# A minibinder against a c-type cytochrome from Ponticaulis

Target sequence: MKFDLIKSAAGRGILPALALVLASCGGGSEPPRVLSEEEQAIKDQIEARRANFHDLGAAFKAVGDELRAGRPTSPTSIFSIQAIRSYAPQMASWFPEGSGPEAGFETDSLSAVWEDEDAFAQSLQDFQASVADFSAAAVANDGDAIRAQFRVVGESCESCHERFRAEE

Starting binder, a 73-residue minibinder: DSELALLRNIDLDALNLDDEDYVDEFIEFLVSRFGREAFEDFLEGLFNGPPKKRAKARIIAAEYEKFLRRRSR

The site on the cytochrome was mostly helical, comprising P75, T76, I78, F79, Q82, A83, S86 and Y87, along with D55, A59, E66, A138 and V139. Target loops supplied R71, T73, S74 and N141. The starting binder met this surface with helix 1, helix 2 and the loop between them. Every structure here, and every verdict on binding, came from computation rather than experiment.

## Helix 1 and the target's F79, A83 and Y87

The first variant carried S2->P and L6->V. Binder S2 had made no consistent contact, while L6 lay against the target's F79, A83 and Y87. Predicted affinity increased, and this became the best design so far.

P2 now rested on target Y87, and V6 touched target F79, Q82 and A83. Binder L7 also reached F79. Proline is well tolerated at the start of a helix, and the shorter valine may have let this one settle closer, although the two effects could not be separated.

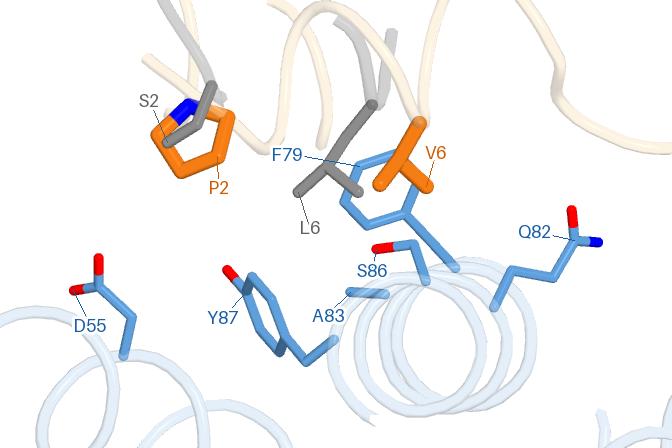
S2->P and L6->V near target F79, Q82, A83 and Y87, with old side chains gray, new ones orange and target residues blue. Here and below, any dashes link polar atoms that lie close in one sampled model; the text follows the consensus of the predictions, so the two can differ.

The next variant combined E3->D with V6->L, restoring the leucine. Binder E3 had leaned on target F79, and V6 on F79, Q82 and A83. It ranked worse, so both mutations were dropped.

D3 only grazed target Y87, L6 kept F79 and A83 but not Q82, and binder L7 lost F79. That loss fitted the idea that a small residue at position 6 lets its neighbor approach, though the shorter aspartate could also have been responsible.

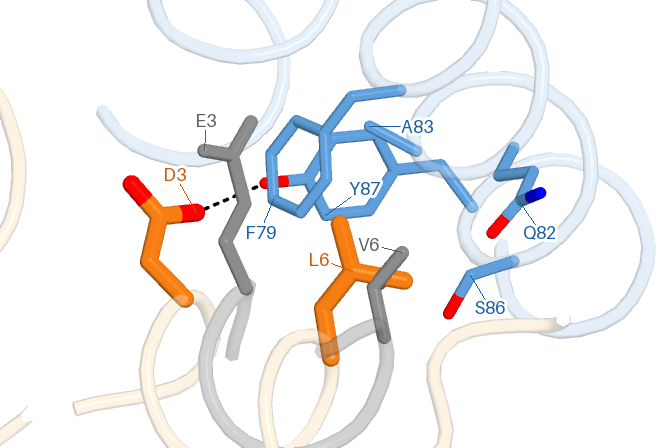
E3->D and V6->L near target F79, Q82, A83 and Y87.

## Helix 2 and the target surface around P75

P2->Y was then paired with Y22->I. Binder P2 had touched target Y87, while Y22 hydrogen-bonded to the backbone of target T73 and lay against S74 and P75. The variant was predicted to bind far more weakly and was set aside.

No reliable binding mode emerged, so there were no new contacts to read. Isoleucine cannot make the tyrosine's side-chain hydrogen bond, and a large ring at position 2 may have crowded helix 1.

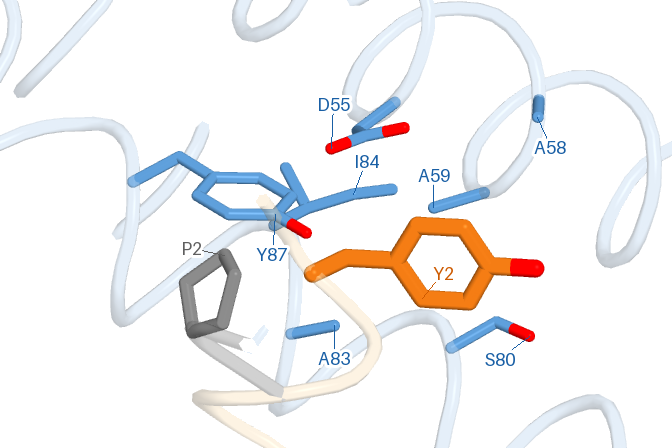
P2->Y near target D55, A83 and Y87, with the variant overlaid on the earlier design's pose.

E25->R and F29->I both altered helix 2. Binder E25 had contacted target P75 and, in the starting model, formed a salt bridge with R71 while sitting near the like-charged E66. Binder F29 covered target T76 and F79. Predicted affinity decreased sharply, and neither mutation was kept.

The binder could not be placed with confidence. Arginine might have suited target E66, but it would also have faced the positive R71. Isoleucine, meanwhile, offered less surface than the phenylalanine ring.

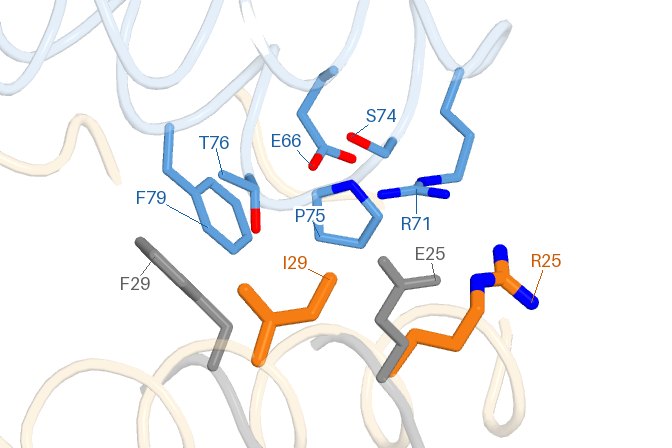
E25->R and F29->I near target E66, R71, P75, T76 and F79.

## The binder loop, its flanking helices and target P75 to F79

A5->E came together with L15->F. Binder A5 had no lasting contact with the target, and L15, in the loop, touched target I78. This variant outperformed the best design so far in silico by a wide margin and took its place.

F15 spanned target P75, I78 and F79, whereas E5 still made no regular contact. Binder F29 gained target P75, and P2 now lay against target D55. The likeliest explanation was that the broad ring filled out a hydrophobic cluster only partly reached by leucine. An indirect contribution from E5 could not be excluded.

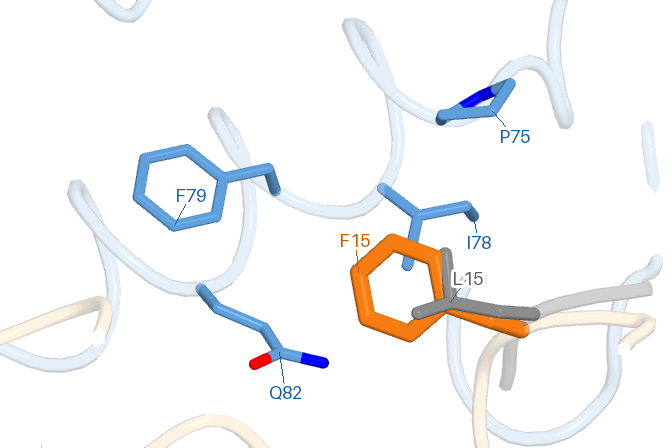
L15->F beside target P75, I78, F79 and Q82.

On this new background came Y22->D and F29->L. Binder Y22 had held target T73, S74 and P75, and F29 lay across P75, T76 and F79. The variant ranked far worse and was not carried forward.

D22 retained only P75, and L29 only F79. The binder shifted, bringing its E3 off target F79 and near the like-charged D55. Binder E25 gained a hydrogen bond to the backbone of target T76, and V6 traded Q82 for Y87. The two rings had probably helped hold helix 2 in register.

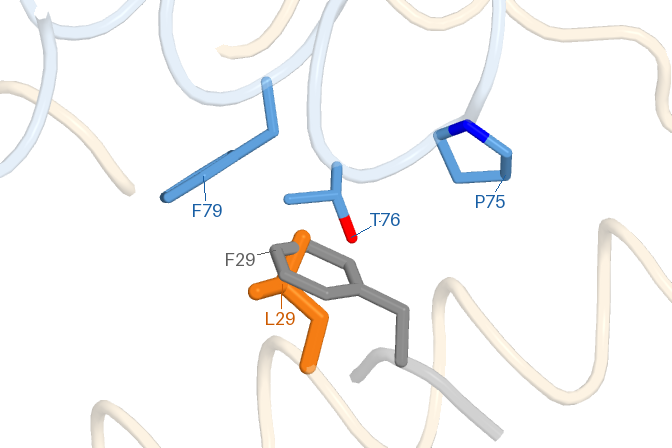
F29->L beside target P75, T76 and F79.

Another variant introduced F15->W and F29->Q. Both binder phenylalanines had touched target P75 and F79, with F15 also reaching I78 and F29 reaching T76. Predicted binding was much weaker, and the pair was discarded.

The modelled complex was too uncertain to interpret. Tryptophan may have been too bulky for the space, and glutamine would have put a polar amide against a largely nonpolar surface.

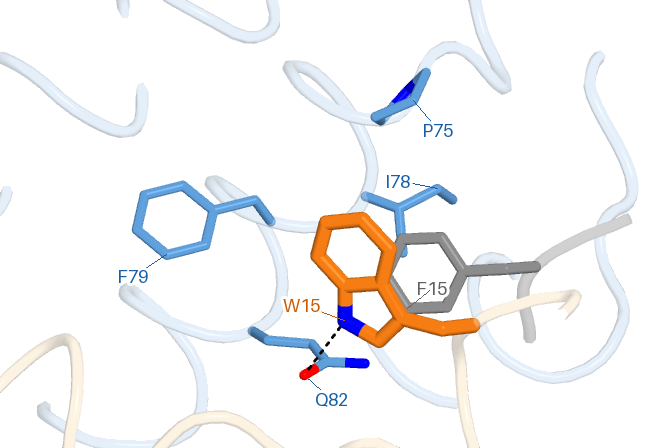
F15->W beside target P75, I78, F79 and Q82.

P2->N and Y22->V followed. Binder P2 had rested on target D55, and Y22 on S74 and P75, with its hydrogen bond to T73. The variant underperformed in silico, leaving the best design so far unchanged.

N2 hydrogen-bonded to target N52 and D55 and touched Y87. V22, however, hardly reached target P75, and binder F29 lost that residue. Binder E25 was no longer close to target E66. New hydrogen bonds at the edge, where they compete with water, apparently did not make up for losing the tyrosine and proline.

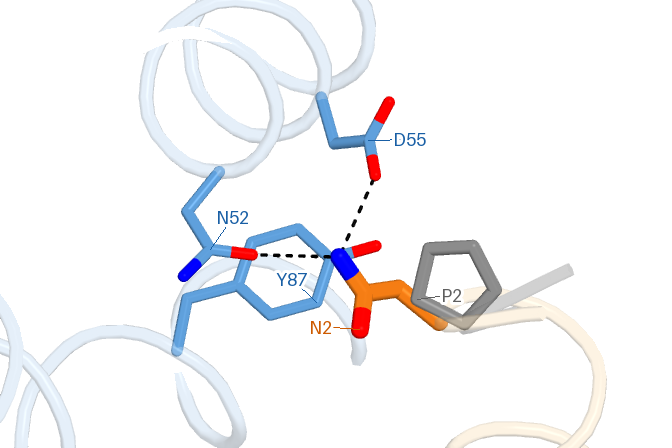
P2->N beside target N52, D55 and Y87.

P2->S and F15->L returned two positions to their starting residues, replacing the proline against target D55 and the ring across target P75, I78 and F79. Predicted affinity fell steeply, and both reversions were rejected.

S2 merely brushed target D55 and Y87, and L15 reached only I78. Binder I10 and L30 lost target F79, and F29 lost P75. These wider losses suggested that F15 helped organize its neighbors, though the serine may have shared the blame.

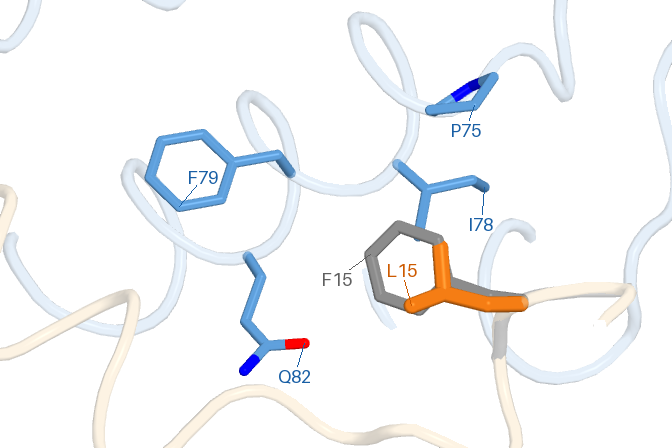
F15->L beside target P75, I78, F79 and Q82.

Next were F15->Y and L30->F. Binder F15 had bridged target P75, I78 and F79, and L30 also touched F79. This combination ranked far below the best design so far, which was retained.

It yielded no trustworthy pose. Burying a tyrosine hydroxyl without a partner may have been costly, or the added ring at position 30 may have overfilled the space around target F79.

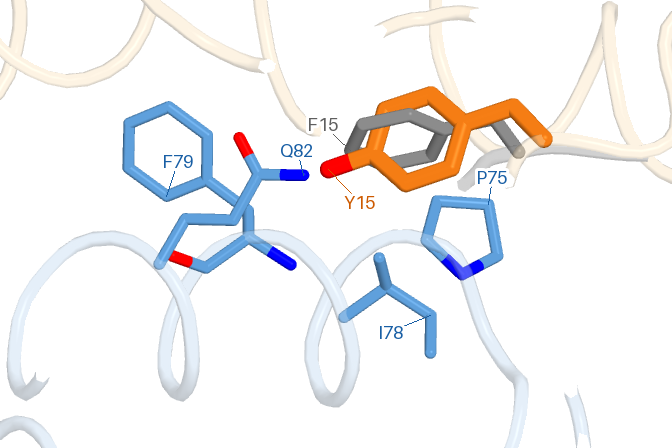
F15->Y near target P75, I78 and F79, with the variant overlaid on the earlier design's pose.

## Binder contacts around target F79 and Q82

V6->R was tested with F15->L. Binder V6 had sat against target F79, Q82 and A83, and F15 against P75, I78 and F79. The variant was predicted to bind much more weakly and went no further.

R6 kept F79 and A83 and hydrogen-bonded to target Y87, while L15 again touched only I78. Binder P2 lost target D55, and E3 and L30 lost F79. As before, a polar gain at the rim seemed unable to offset thinner packing in the center.

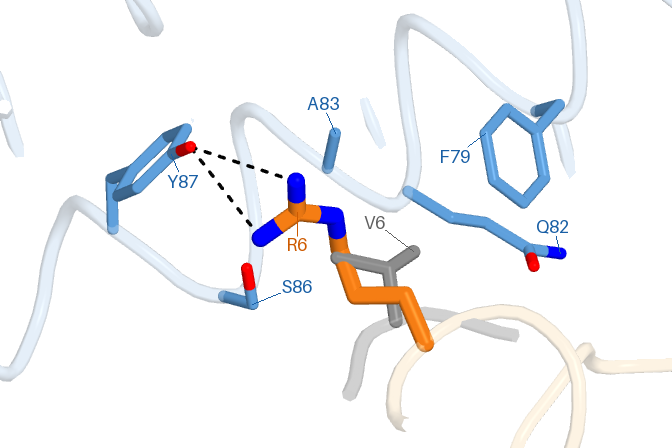
V6->R beside target F79, Q82, A83 and Y87.

F15->L was also combined with F29->I, changing two binder rings that shared target P75 and F79. Predicted affinity dropped a long way, so both phenylalanines stayed.

I29 still touched target P75, T76 and F79, but L15 scarcely met I78, and the binder moved. Its E3 left target F79 and approached the negative D55, V6 lost Q82, P2 traded D55 for Y87, and E5 reached Q90. Touching the same residues, as I29 did, was evidently no guarantee that the whole interface would hold.

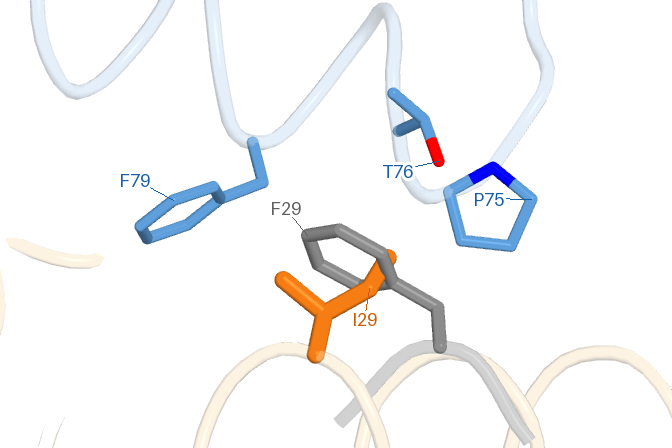
F29->I beside target P75, T76 and F79.

E3->F and A14->M placed larger hydrophobic side chains in helix 1 and the loop. Binder E3 had touched target F79, and the backbone of A14 hydrogen-bonded to target N141. Predicted affinity was essentially unchanged, and the variant was not adopted.

F3 contacted target D55, F79, A83 and Y87, and M14 reached I78, Q82, A138 and V139, with the N141 hydrogen bond no longer seen. Binder E25 was also no longer near target E66. The contacts did not explain why so much added packing brought no gain.

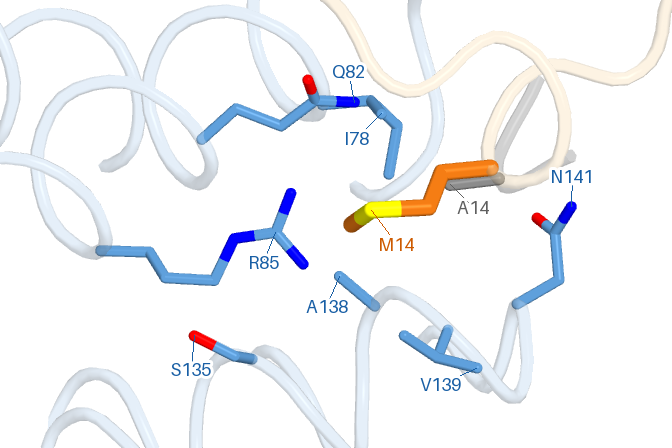
A14->M beside target I78, Q82, A138, V139 and N141.

I10->N and N16->G both fell in the binder loop. I10 had rested on target F79, while N16 had no persistent contact. The variant underperformed badly in silico and was dropped.

No dependable complex was obtained. Asparagine would have taken a hydrophobic partner from target F79, and glycine may have loosened the loop right beside binder F15.

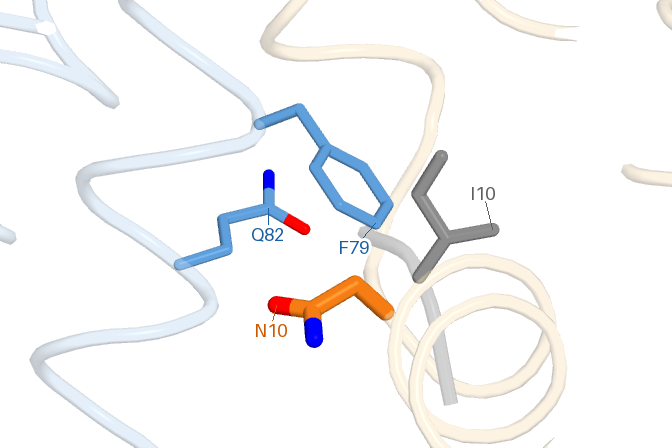
I10->N near target F79 and Q82, with the variant overlaid on the earlier design's pose.

## Helical side chains facing target P75 and F79

L7->V and F26->Y changed one residue in each helix. Binder L7 had touched target F79, and F26 lay on target P75. The variant ranked much worse, and neither change was retained.

Its position on the target was uncertain. Valine may have been too short to reach F79, or the added hydroxyl at position 26 may have been poorly accommodated.

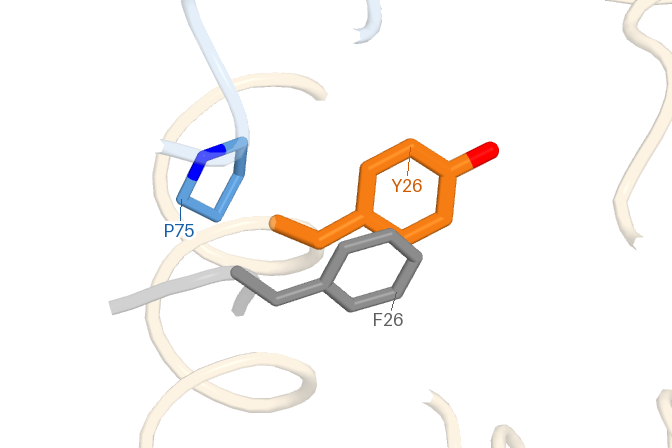
F26->Y beside target P75.

Y22->D was then paired with F29->V. Binder Y22 had engaged target T73, S74 and P75, and F29 had covered P75, T76 and F79. Predicted affinity decreased greatly, and the best design so far stood.

D22 touched only P75, and V29 kept T76 and F79 but lost P75. The binder slid, with P2 and V6 meeting target Y87 in place of D55 and Q82, and E3 leaving F79 to approach D55. The resemblance to the earlier Y22->D variant supported the inference that these rings helped position the whole binder.

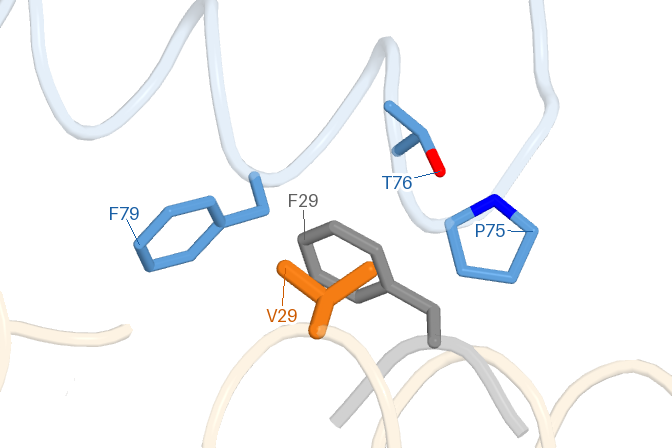
F29->V beside target P75, T76 and F79.

## What the target wants from a binder

The best design overall came from the fifth variant and carried S2->P, A5->E, L6->V and L15->F. It ranked far better than the start, and its interface was predicted with confidence.

Final sequence: DPELEVLRNIDLDAFNLDDEDYVDEFIEFLVSRFGREAFEDFLEGLFNGPPKKRAKARIIAAEYEKFLRRRSR

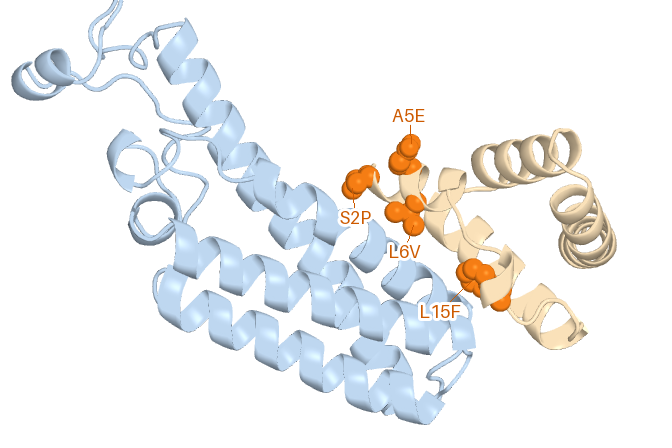
The final complex, with the target pale blue, the binder pale orange and side chains that differ from the start as orange spheres.

Because mutations always came in pairs, the preferences at individual positions remained inferences. Above all, the predictions favored close nonpolar packing around target P75, I78 and F79. Binder F15 and F29 bridged P75 and F79, and F26 added a ring against P75. Binder L7, I10, L30 and F34 surrounded F79, aided by E3 and V6.

At the edges, the predictions favored tyrosine at binder position 22, which reached the backbone of target T73, along with proline at 2 and a compact valine at 6. The best design also kept backbone hydrogen bonds from binder D11 and A14 to target Q82 and N141. Larger hydrophobic residues at binder positions 3 and 14 were tolerated together but offered no predicted benefit.

The predictions argued against replacing the rings at binder positions 15, 22 and 29, since every variant that did so ranked worse, even with tryptophan or tyrosine at 15. They also disfavored variants that shortened, enlarged or added polarity to the central hydrophobic side chains, and those that gave up central packing while gaining hydrogen bonds at the rim.